Designing a minibinder against an Alicyclobacillus MarR family regulator

The surface covered by the binder was a largely helical face of this winged helix-turn-helix transcriptional regulator, with nonpolar side chains interspersed among charged ones.

Target sequence: MMSLIEEIQHGQDRAIDRISLTVMQQAMVSGKVRPSDIAKTLQVNPSSVTRRVQTLEDEGRVSVVVDPNDHRSCLIDITDKGREELKRLEDAGLDVFSRILEGWSEDEVCTFANLTLRFANSMKNWRLSHPATQESKSTSPRKKRWR

Starting binder, 84 residues: SELTADELMRELARLFTSPEAAEFFLKEGREIRKRIDYSKSIKEIVKQLGREFLRILFRRGGNLSDEEFLALLLIFAVVLPKKR

The two are predicted to dock like this:
């Protein structure tokens, strides 16, 4: 999914890599973020995140401050310029479904939606009415108590 | 009798084997349905859905289970108007 987003961005006016995008988006949603948290989220080397954060700061898209609770680390915050860049990317078609459904008519999209719901309901009914699988496989050793 | 969108989603949630995926489907679907402008064309609603799904992917860093991806597809299908 993230690599598809990167491909869509390359087809637009300007590419932005997934590390930069994740840094700015998480900073916008969560406020200040740590490079280590970004690296964990993306499963990449922390030094890759640090290099990209430096680039984003040089471009004025993020600001970096010393973590008041750990002076050896930093917190990343998005700037107004970074927020504008994210909005521009969203408006330029970072939407997943428009890319996937390019060339589909509205009738085709609606038919697909209706058939998808019909199929999903049939799958649900099949799963719930399948006594040959012994419903006990979903009960005794797996029954959980989440009161 | 006639199912509301909320009732339809609760019935579809029974498809999921993961409680986390069922909760994800119901919560994200409800929030998305609040934000969609249903007076818009199908193409505009599809664009809005794509933006909503992108925001979810960014929040999760792309970390969605297979059933959570299925949930997004079902939310897409529930939101679109039934015109035909």
């Amino acid at each position: 999914m993230m690599s598809l987003i990167e491909e869509i961005q390359h087809g637009q006016d300007r590419a932005i890599d997934r590390i930069s995008l994740t840094v700015m988006q998480q900073a916008m949603v969560s406020g200040k973020v740590r490079p280590s948290d970004i690296a964990k989220t993306l499963q990449v080397n922390p030094s890759s995140v640090t290099r990209r954060v430096q680039t984003l700061e040089d471009e004025g898209r993020v600001s970096v401050v010393v973590d008041p609770n750990d002076h050896r680390s930093c917190l990343i915050d998005i700037t107004d310029k970074g927020r504008e860049e994210l909005k521009r990317l969203e408006d330029a078609g970072l939407d997943v479904f428009s890319r996937i459904l390019e060339g589909w008519s509205e009738d085709e999209v609606c038919t697909f939606a209706n058939l998808t719901l019909r199929f999903a309901n049939s799958m649900k009914n099949w799963r719930l009415s399948h006594p040959a699988t012994q419903e006990s496989k979903s009960t005794s050793p797996r029954k959980k108590r989440w009161r | 009798s006639e199912l509301t969108a909320d009732e339809l989603m609760r019935e579809l949630a029974r498809l999921f084997t993961s409680p986390e995926a069922a909760e994800f489907f119901l919560k994200e679907g409800r929030e998305i349905r609040k934000r969609i402008d249903y007076s818009k064309s199908i193409k505009e609603i599809v664009k809005q859905l794509g933006r909503e799904f992108l925001r979810i992917l960014f929040r999760r860093g792309g970390n969605l289970s297979d059933e959570e991806f299925l949930a997004l597809l079902l939310i897409f299908a529930v939101v679109l108007p039934k015109k035909r």

The binder met this face with helices 1, 3 and 4. All structures and changes in binding came from computation, not experiment. Each round made replacements in the template, the best design up to then. Replaced residues always belong to the binder, and the partners they contact belong to the target.

1. Leu15 to Gly with Gly50 to Ile was predicted to weaken binding greatly, and the template stayed. Leu15, in helix 1, had packed against target Met123 and Lys124, while Gly50, in helix 3, had only grazed target Phe97 and its neighbors. The variant could not be placed reliably, leaving the cause unclear.

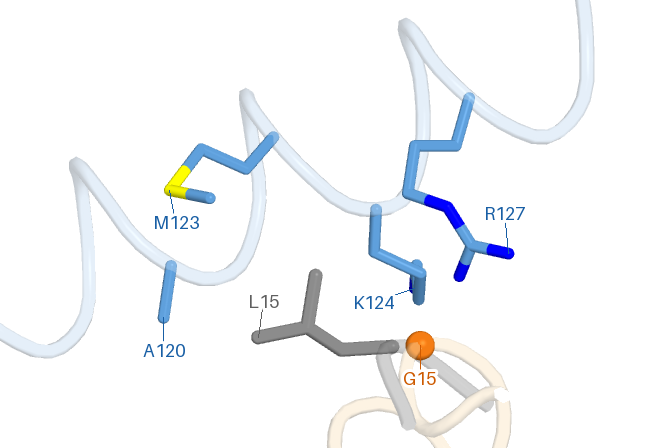
Leu15 to Gly laid onto the earlier pose, with the old residue gray, the new orange, and target Ala120, Met123, Lys124 and Arg127 blue. Only one of the repeated predictions is pictured each time, with dashes for its possible hydrogen bonds; the description keeps to bonds found in a majority of the models.

2. Arg14 to Lys with Leu15 to Phe left predicted affinity about the same and was not kept. Lys14 retained target Lys124 but lost Leu128. Phe15 retained Met123 and the backbone hydrogen bond to Arg127 but lost Lys124, suggesting some tolerance in this part of helix 1.

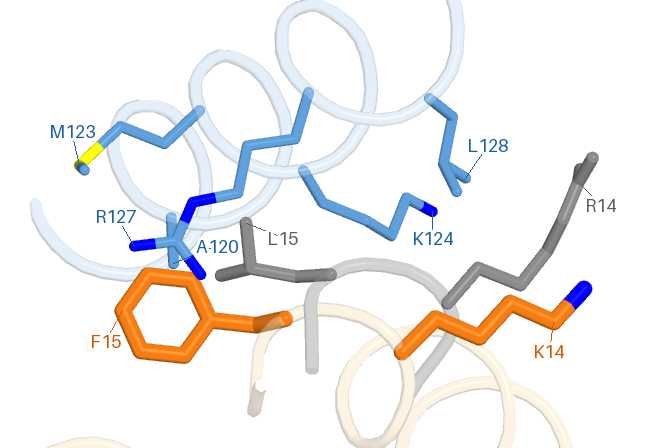
Arg14 to Lys and Leu15 to Phe near target Met123, Lys124, Arg127 and Leu128.

3. With Ala77 to Trp and Leu80 to Trp, the design was far less likely to bind, by the model, and was dropped. In helix 4, Ala77 had rested against target Ala113, Thr116 and Leu117, and Leu80 against Ala113. No dependable pose emerged; two indole rings may have crowded these closely apposed helices.

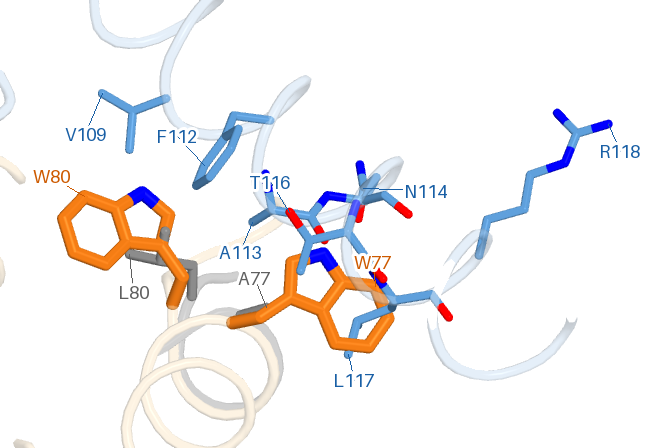
Ala77 to Trp and Leu80 to Trp laid onto the earlier pose, near target Ala113, Thr116 and Leu117.

4. Gly50 to Ile with Arg84 to Gln was predicted to strengthen binding greatly and gave a new template. Ile50 packed against target Leu94 and Phe97, where glycine had offered no side chain, although binder Val46, Phe53 and Phe76 lost Phe97. Gln84, in the terminal loop, gave up arginine's salt bridge to Asp107. Nonpolar burial plausibly helped, but Ile50 had also appeared in round 1, so its partner replacement mattered.

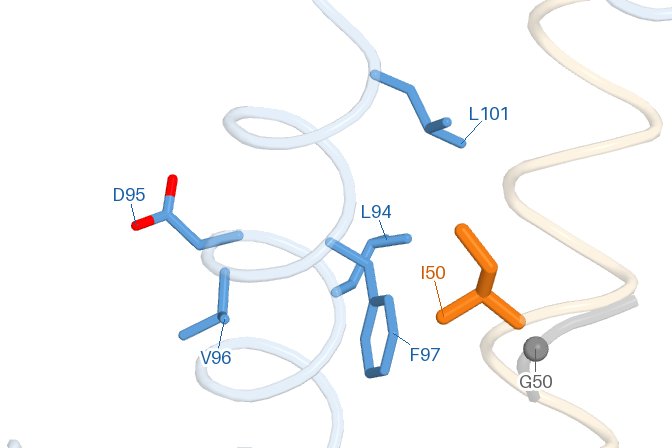
Gly50 to Ile near target Leu94 and Phe97.

5. For Leu15 to Gln with Phe58 to Arg, predicted affinity decreased sharply, and the template stood. Leu15 had lain against target Met123 and Lys124. Phe58, in helix 3, had packed among Leu21, Gln25, Leu89 and Glu90. The variant's position was uncertain, but a charged group probably suited that partly greasy site poorly.

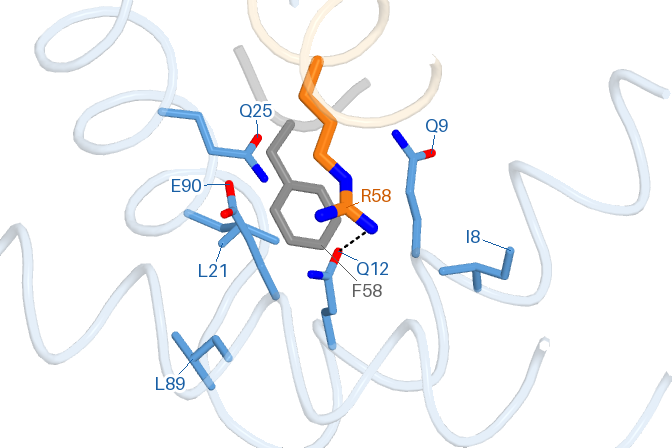
Phe58 to Arg near target Leu21, Gln25, Leu89 and Glu90.

6. Leu73 to Phe with Ala77 to Thr was predicted to be very harmful and was discarded. Leu73 had met target Phe112 and Thr116, one helical turn from Ala77. No reliable complex was obtained. Both replacements added bulk, which may have pushed helix 4 away.

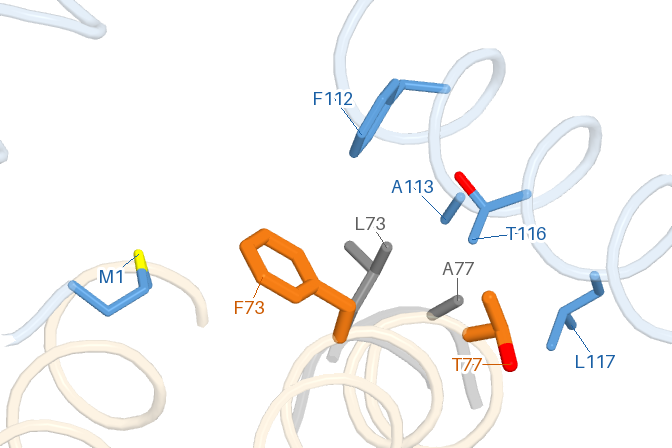
Leu73 to Phe and Ala77 to Thr laid onto the earlier pose, near target Phe112, Ala113 and Thr116.

7. Leu15 to Phe, Phe58 to Lys and Gln84 to Arg were together predicted to diminish binding severely, so none was kept. The model found no convincing placement. Phe15 had been tolerated in round 2 and Arg84 was the starting residue, so suspicion fell on losing the ring that met target Leu21 and Leu89.

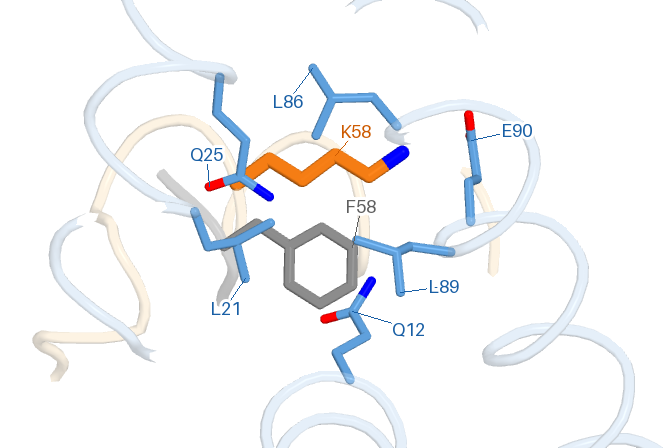
Phe58 to Lys near target Leu21, Gln25, Leu89 and Glu90.

8. Arg55 to Tyr with Leu80 to Phe made the design much less likely to bind, by the model, and the template remained. Tyr55, in helix 3, traded a salt bridge to target Glu90 for a hydrogen bond and also touched Gln25. Phe80 added Val109 to its Ala113 contact, while binder Arg51 lost its salt bridge to Asp91. The added packing apparently did not repay the lost charge pairing.

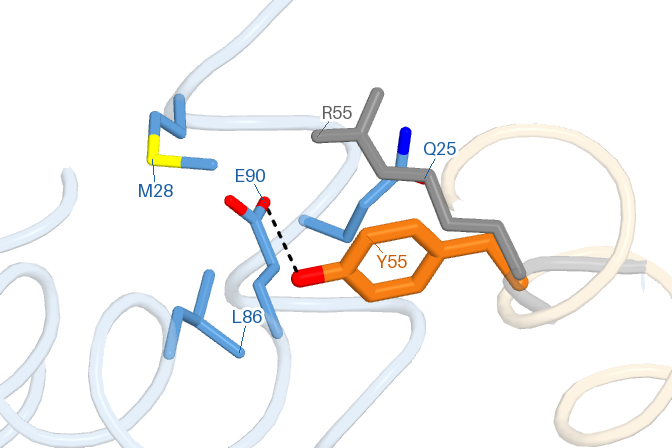
Arg55 to Tyr near target Gln25 and Glu90, with the old binder laid onto the new pose.

9. Leu57 to Lys, Glu67 to Arg and Phe69 to Leu were predicted to weaken binding greatly and were set aside. Leu57 had only brushed target Leu4, Glu67 had skimmed Arg127, and Phe69 had packed against Met1. No trustworthy pose resulted. Positive charge beside a leucine or an arginine may have been unfavorable.

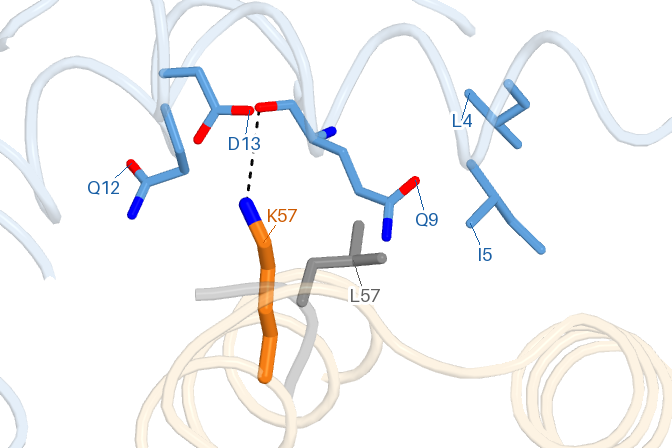
Leu57 to Lys near target Leu4, Ile5 and Gln9.

10. With Leu57 to Phe, Leu70 to Phe and Leu80 to Val, predicted affinity increased, and this design became the template. Phe57, in helix 3, turned a glancing contact with target Leu4 into packing. Phe70, in helix 4, reached Met123 where leucine had no lasting partner. The smaller Val80 met Val109 and Cys110 as well as Ala113. Each plausibly improved the nonpolar fit, though none was tested alone.

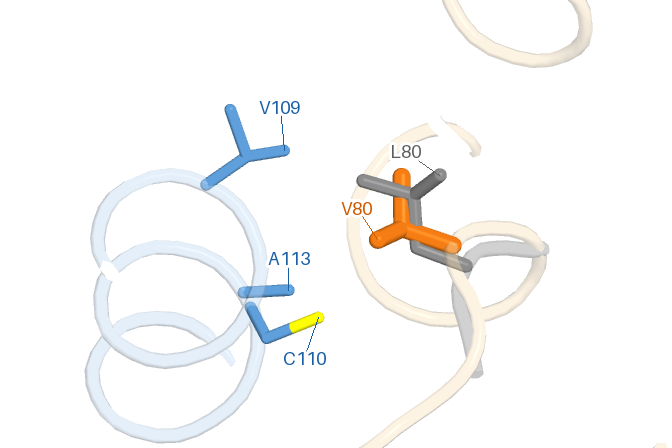
Leu80 to Val near target Val109, Cys110 and Ala113.

11. Val46 to Thr with Ala77 to Leu was predicted to be very harmful, leaving the template unchanged. Val46, in helix 3, had lightly touched target Leu101 and Val109. The variant lacked a credible pose. As in rounds 3 and 6, a larger residue at position 77 may have fitted poorly against Ala113, Thr116 and Leu117.

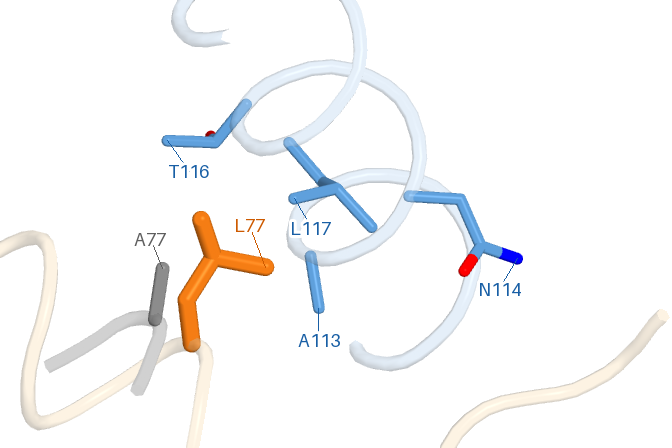
Ala77 to Leu near target Ala113, Thr116 and Leu117.

12. Leu15 to Gly with Lys43 to Met was predicted to boost binding, and both entered the template. Gly15 lost the packing on target Met123 and Lys124 but kept the backbone hydrogen bond to Arg127, which needs no side chain. Met43, in helix 3, packed against Glu106 and Val109, where lysine had made little contact. Binder Glu67 also gained a salt bridge to Arg127. Given round 1, the effect of Gly15 seemed to depend on context.

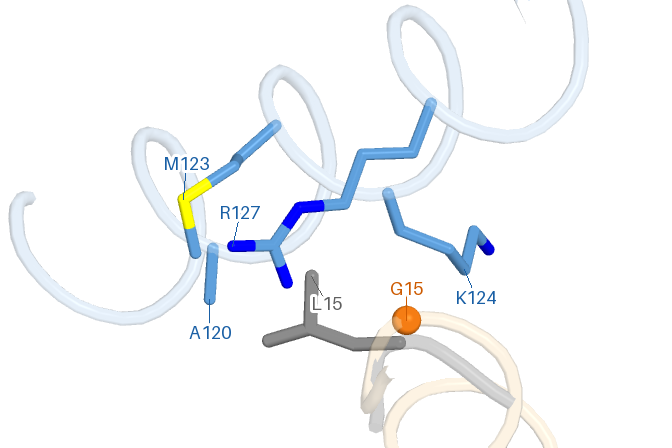
Leu15 to Gly near target Met123, Lys124 and Arg127.

13. Leu12 to Phe with Asn63 to Gln was predicted to be harmless but no real help, and was not adopted. Phe12, in helix 1, added target Leu117 and Asn121 to its Ala120 contact. Gln63, in a loop, shifted its hydrogen bond from the backbone of Thr41 to that of Leu42. Wider contact brought no evident benefit.

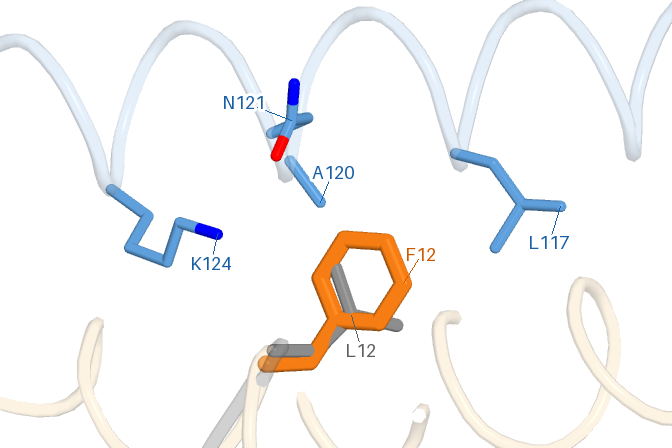
Leu12 to Phe near target Leu117, Ala120 and Asn121.

14. Arg51 to Glu with Gly62 to Ser sharply decreased predicted affinity, and the template held. Glu51, in helix 3, still touched target Leu94 but lost the salt bridges to Glu90 and Asp91. Ser62, in a loop, gained a backbone hydrogen bond to Gln9. Placing an acid beside the target's acids was the likelier problem.

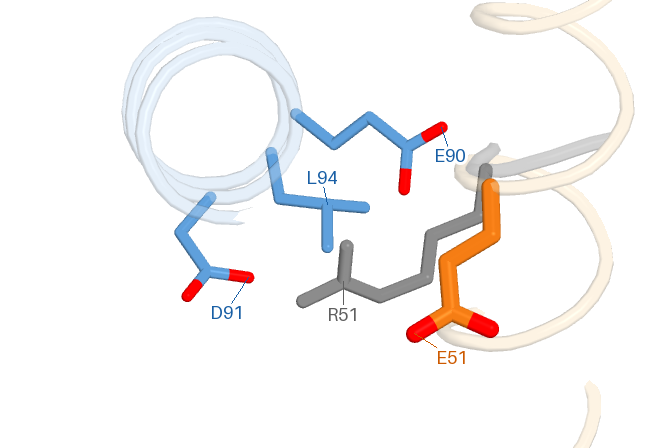
Arg51 to Glu near target Glu90, Asp91 and Leu94.

15. Phe57 to Tyr with Leu74 to Ile made the design about as likely to bind, by the model, and was not carried forward. Tyr57 packed against target Leu4 and Ile5 as phenylalanine had, and Ile74, in helix 4, kept Ala120. Similar shapes apparently did similar work.

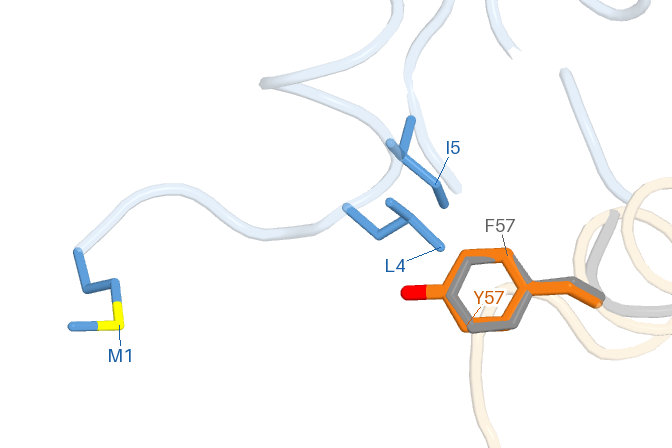
Phe57 to Tyr near target Met1, Leu4 and Ile5.

16. Thr17 to Glu, Phe58 to Lys and Arg60 to Lys were predicted to diminish binding greatly and were dropped. Glu17, in a loop, gained a salt bridge to target Arg127, and position 60 lost only faint contacts. Lys58 kept Leu21 but lost Gln25, Leu89, Glu90 and the backbone hydrogen bond to Thr22, again implicating the missing ring.

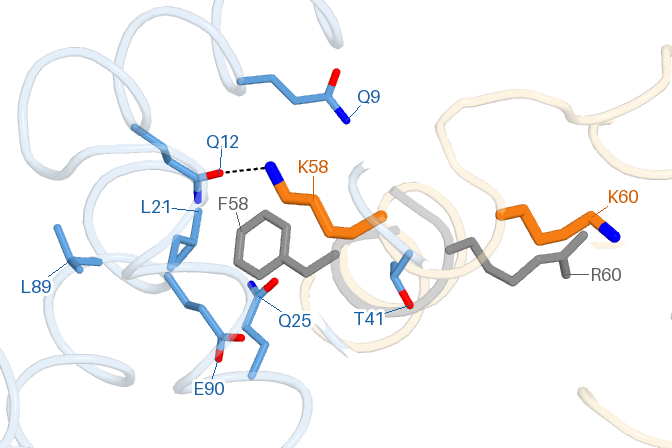
Phe58 to Lys and Arg60 to Lys near target Leu21, Gln25, Thr41, Leu89 and Glu90.

17. Arg60 to Lys with Leu74 to Ile left predicted affinity essentially unchanged, and the template stayed. Like arginine, Lys60 at the end of helix 3 only grazed target Thr22, Thr41 and Leu42, while Ile74 kept Ala120. This tolerance suggested that Lys60 had not caused the decline in round 16.

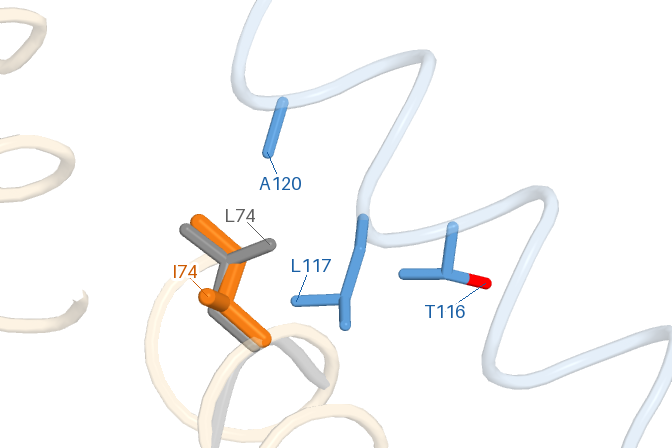
Leu74 to Ile near target Thr116, Leu117 and Ala120.

18. Arg59 to Ser with Ala77 to Tyr was predicted to weaken binding and was not kept. Ser59, in helix 3, retained the backbone hydrogen bond to target Gln26 but lost the packing there. Tyr77 exchanged Thr116 for Asn114, while binder Glu11 lost its salt bridge to Lys124. The ring found room, though perhaps by displacing nearby contacts.

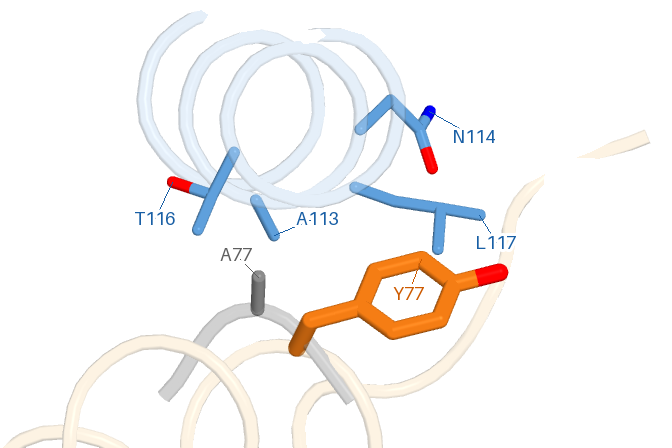
Ala77 to Tyr near target Ala113, Asn114, Thr116 and Leu117.

The best design came from round 12 and carried Gly15, Met43, Ile50, Phe57, Phe70, Val80 and Gln84. It had a confidently modelled interface and was far more likely to bind than the start, by the model.

Final binder: SELTADELMRELARGFTSPEAAEFFLKEGREIRKRIDYSKSIMEIVKQLIREFLRIFFRRGGNLSDEEFFALLLIFAVVVPKKQ

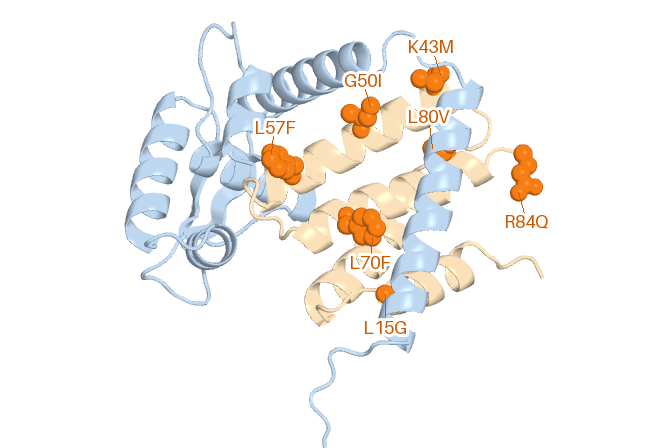
The final complex, target pale blue and binder pale orange, with side chains that differ from the start as orange spheres.

The predictions favored an interface carried by binder helices 3 and 4, although replacements always came in groups, so individual preferences were inferences. Nonpolar side chains suited the target's greasy patches: Ile50 on Leu94 and Phe97, Met43 on Val109, an aromatic at 57 on Leu4 and Ile5, Phe58 between Leu21 and Leu89, and Phe70 on Met123. Near target Ala113, small residues were preferred, with Ala at 77 and Val at 80, and Leu73 alongside on Phe112. Binder Arg51 and Arg55 complemented the acidic patch at target Glu90 and Asp91, while binder Glu11 and Glu67 paired with target Lys124 and Arg127. Binder positions 12, 14, 60, 63 and 74 tolerated modest changes. The predictions disfavored enlarging Ala77, putting aromatics at 80, placing positive charge at 57 or 58, and removing the arginines that faced the acidic patch.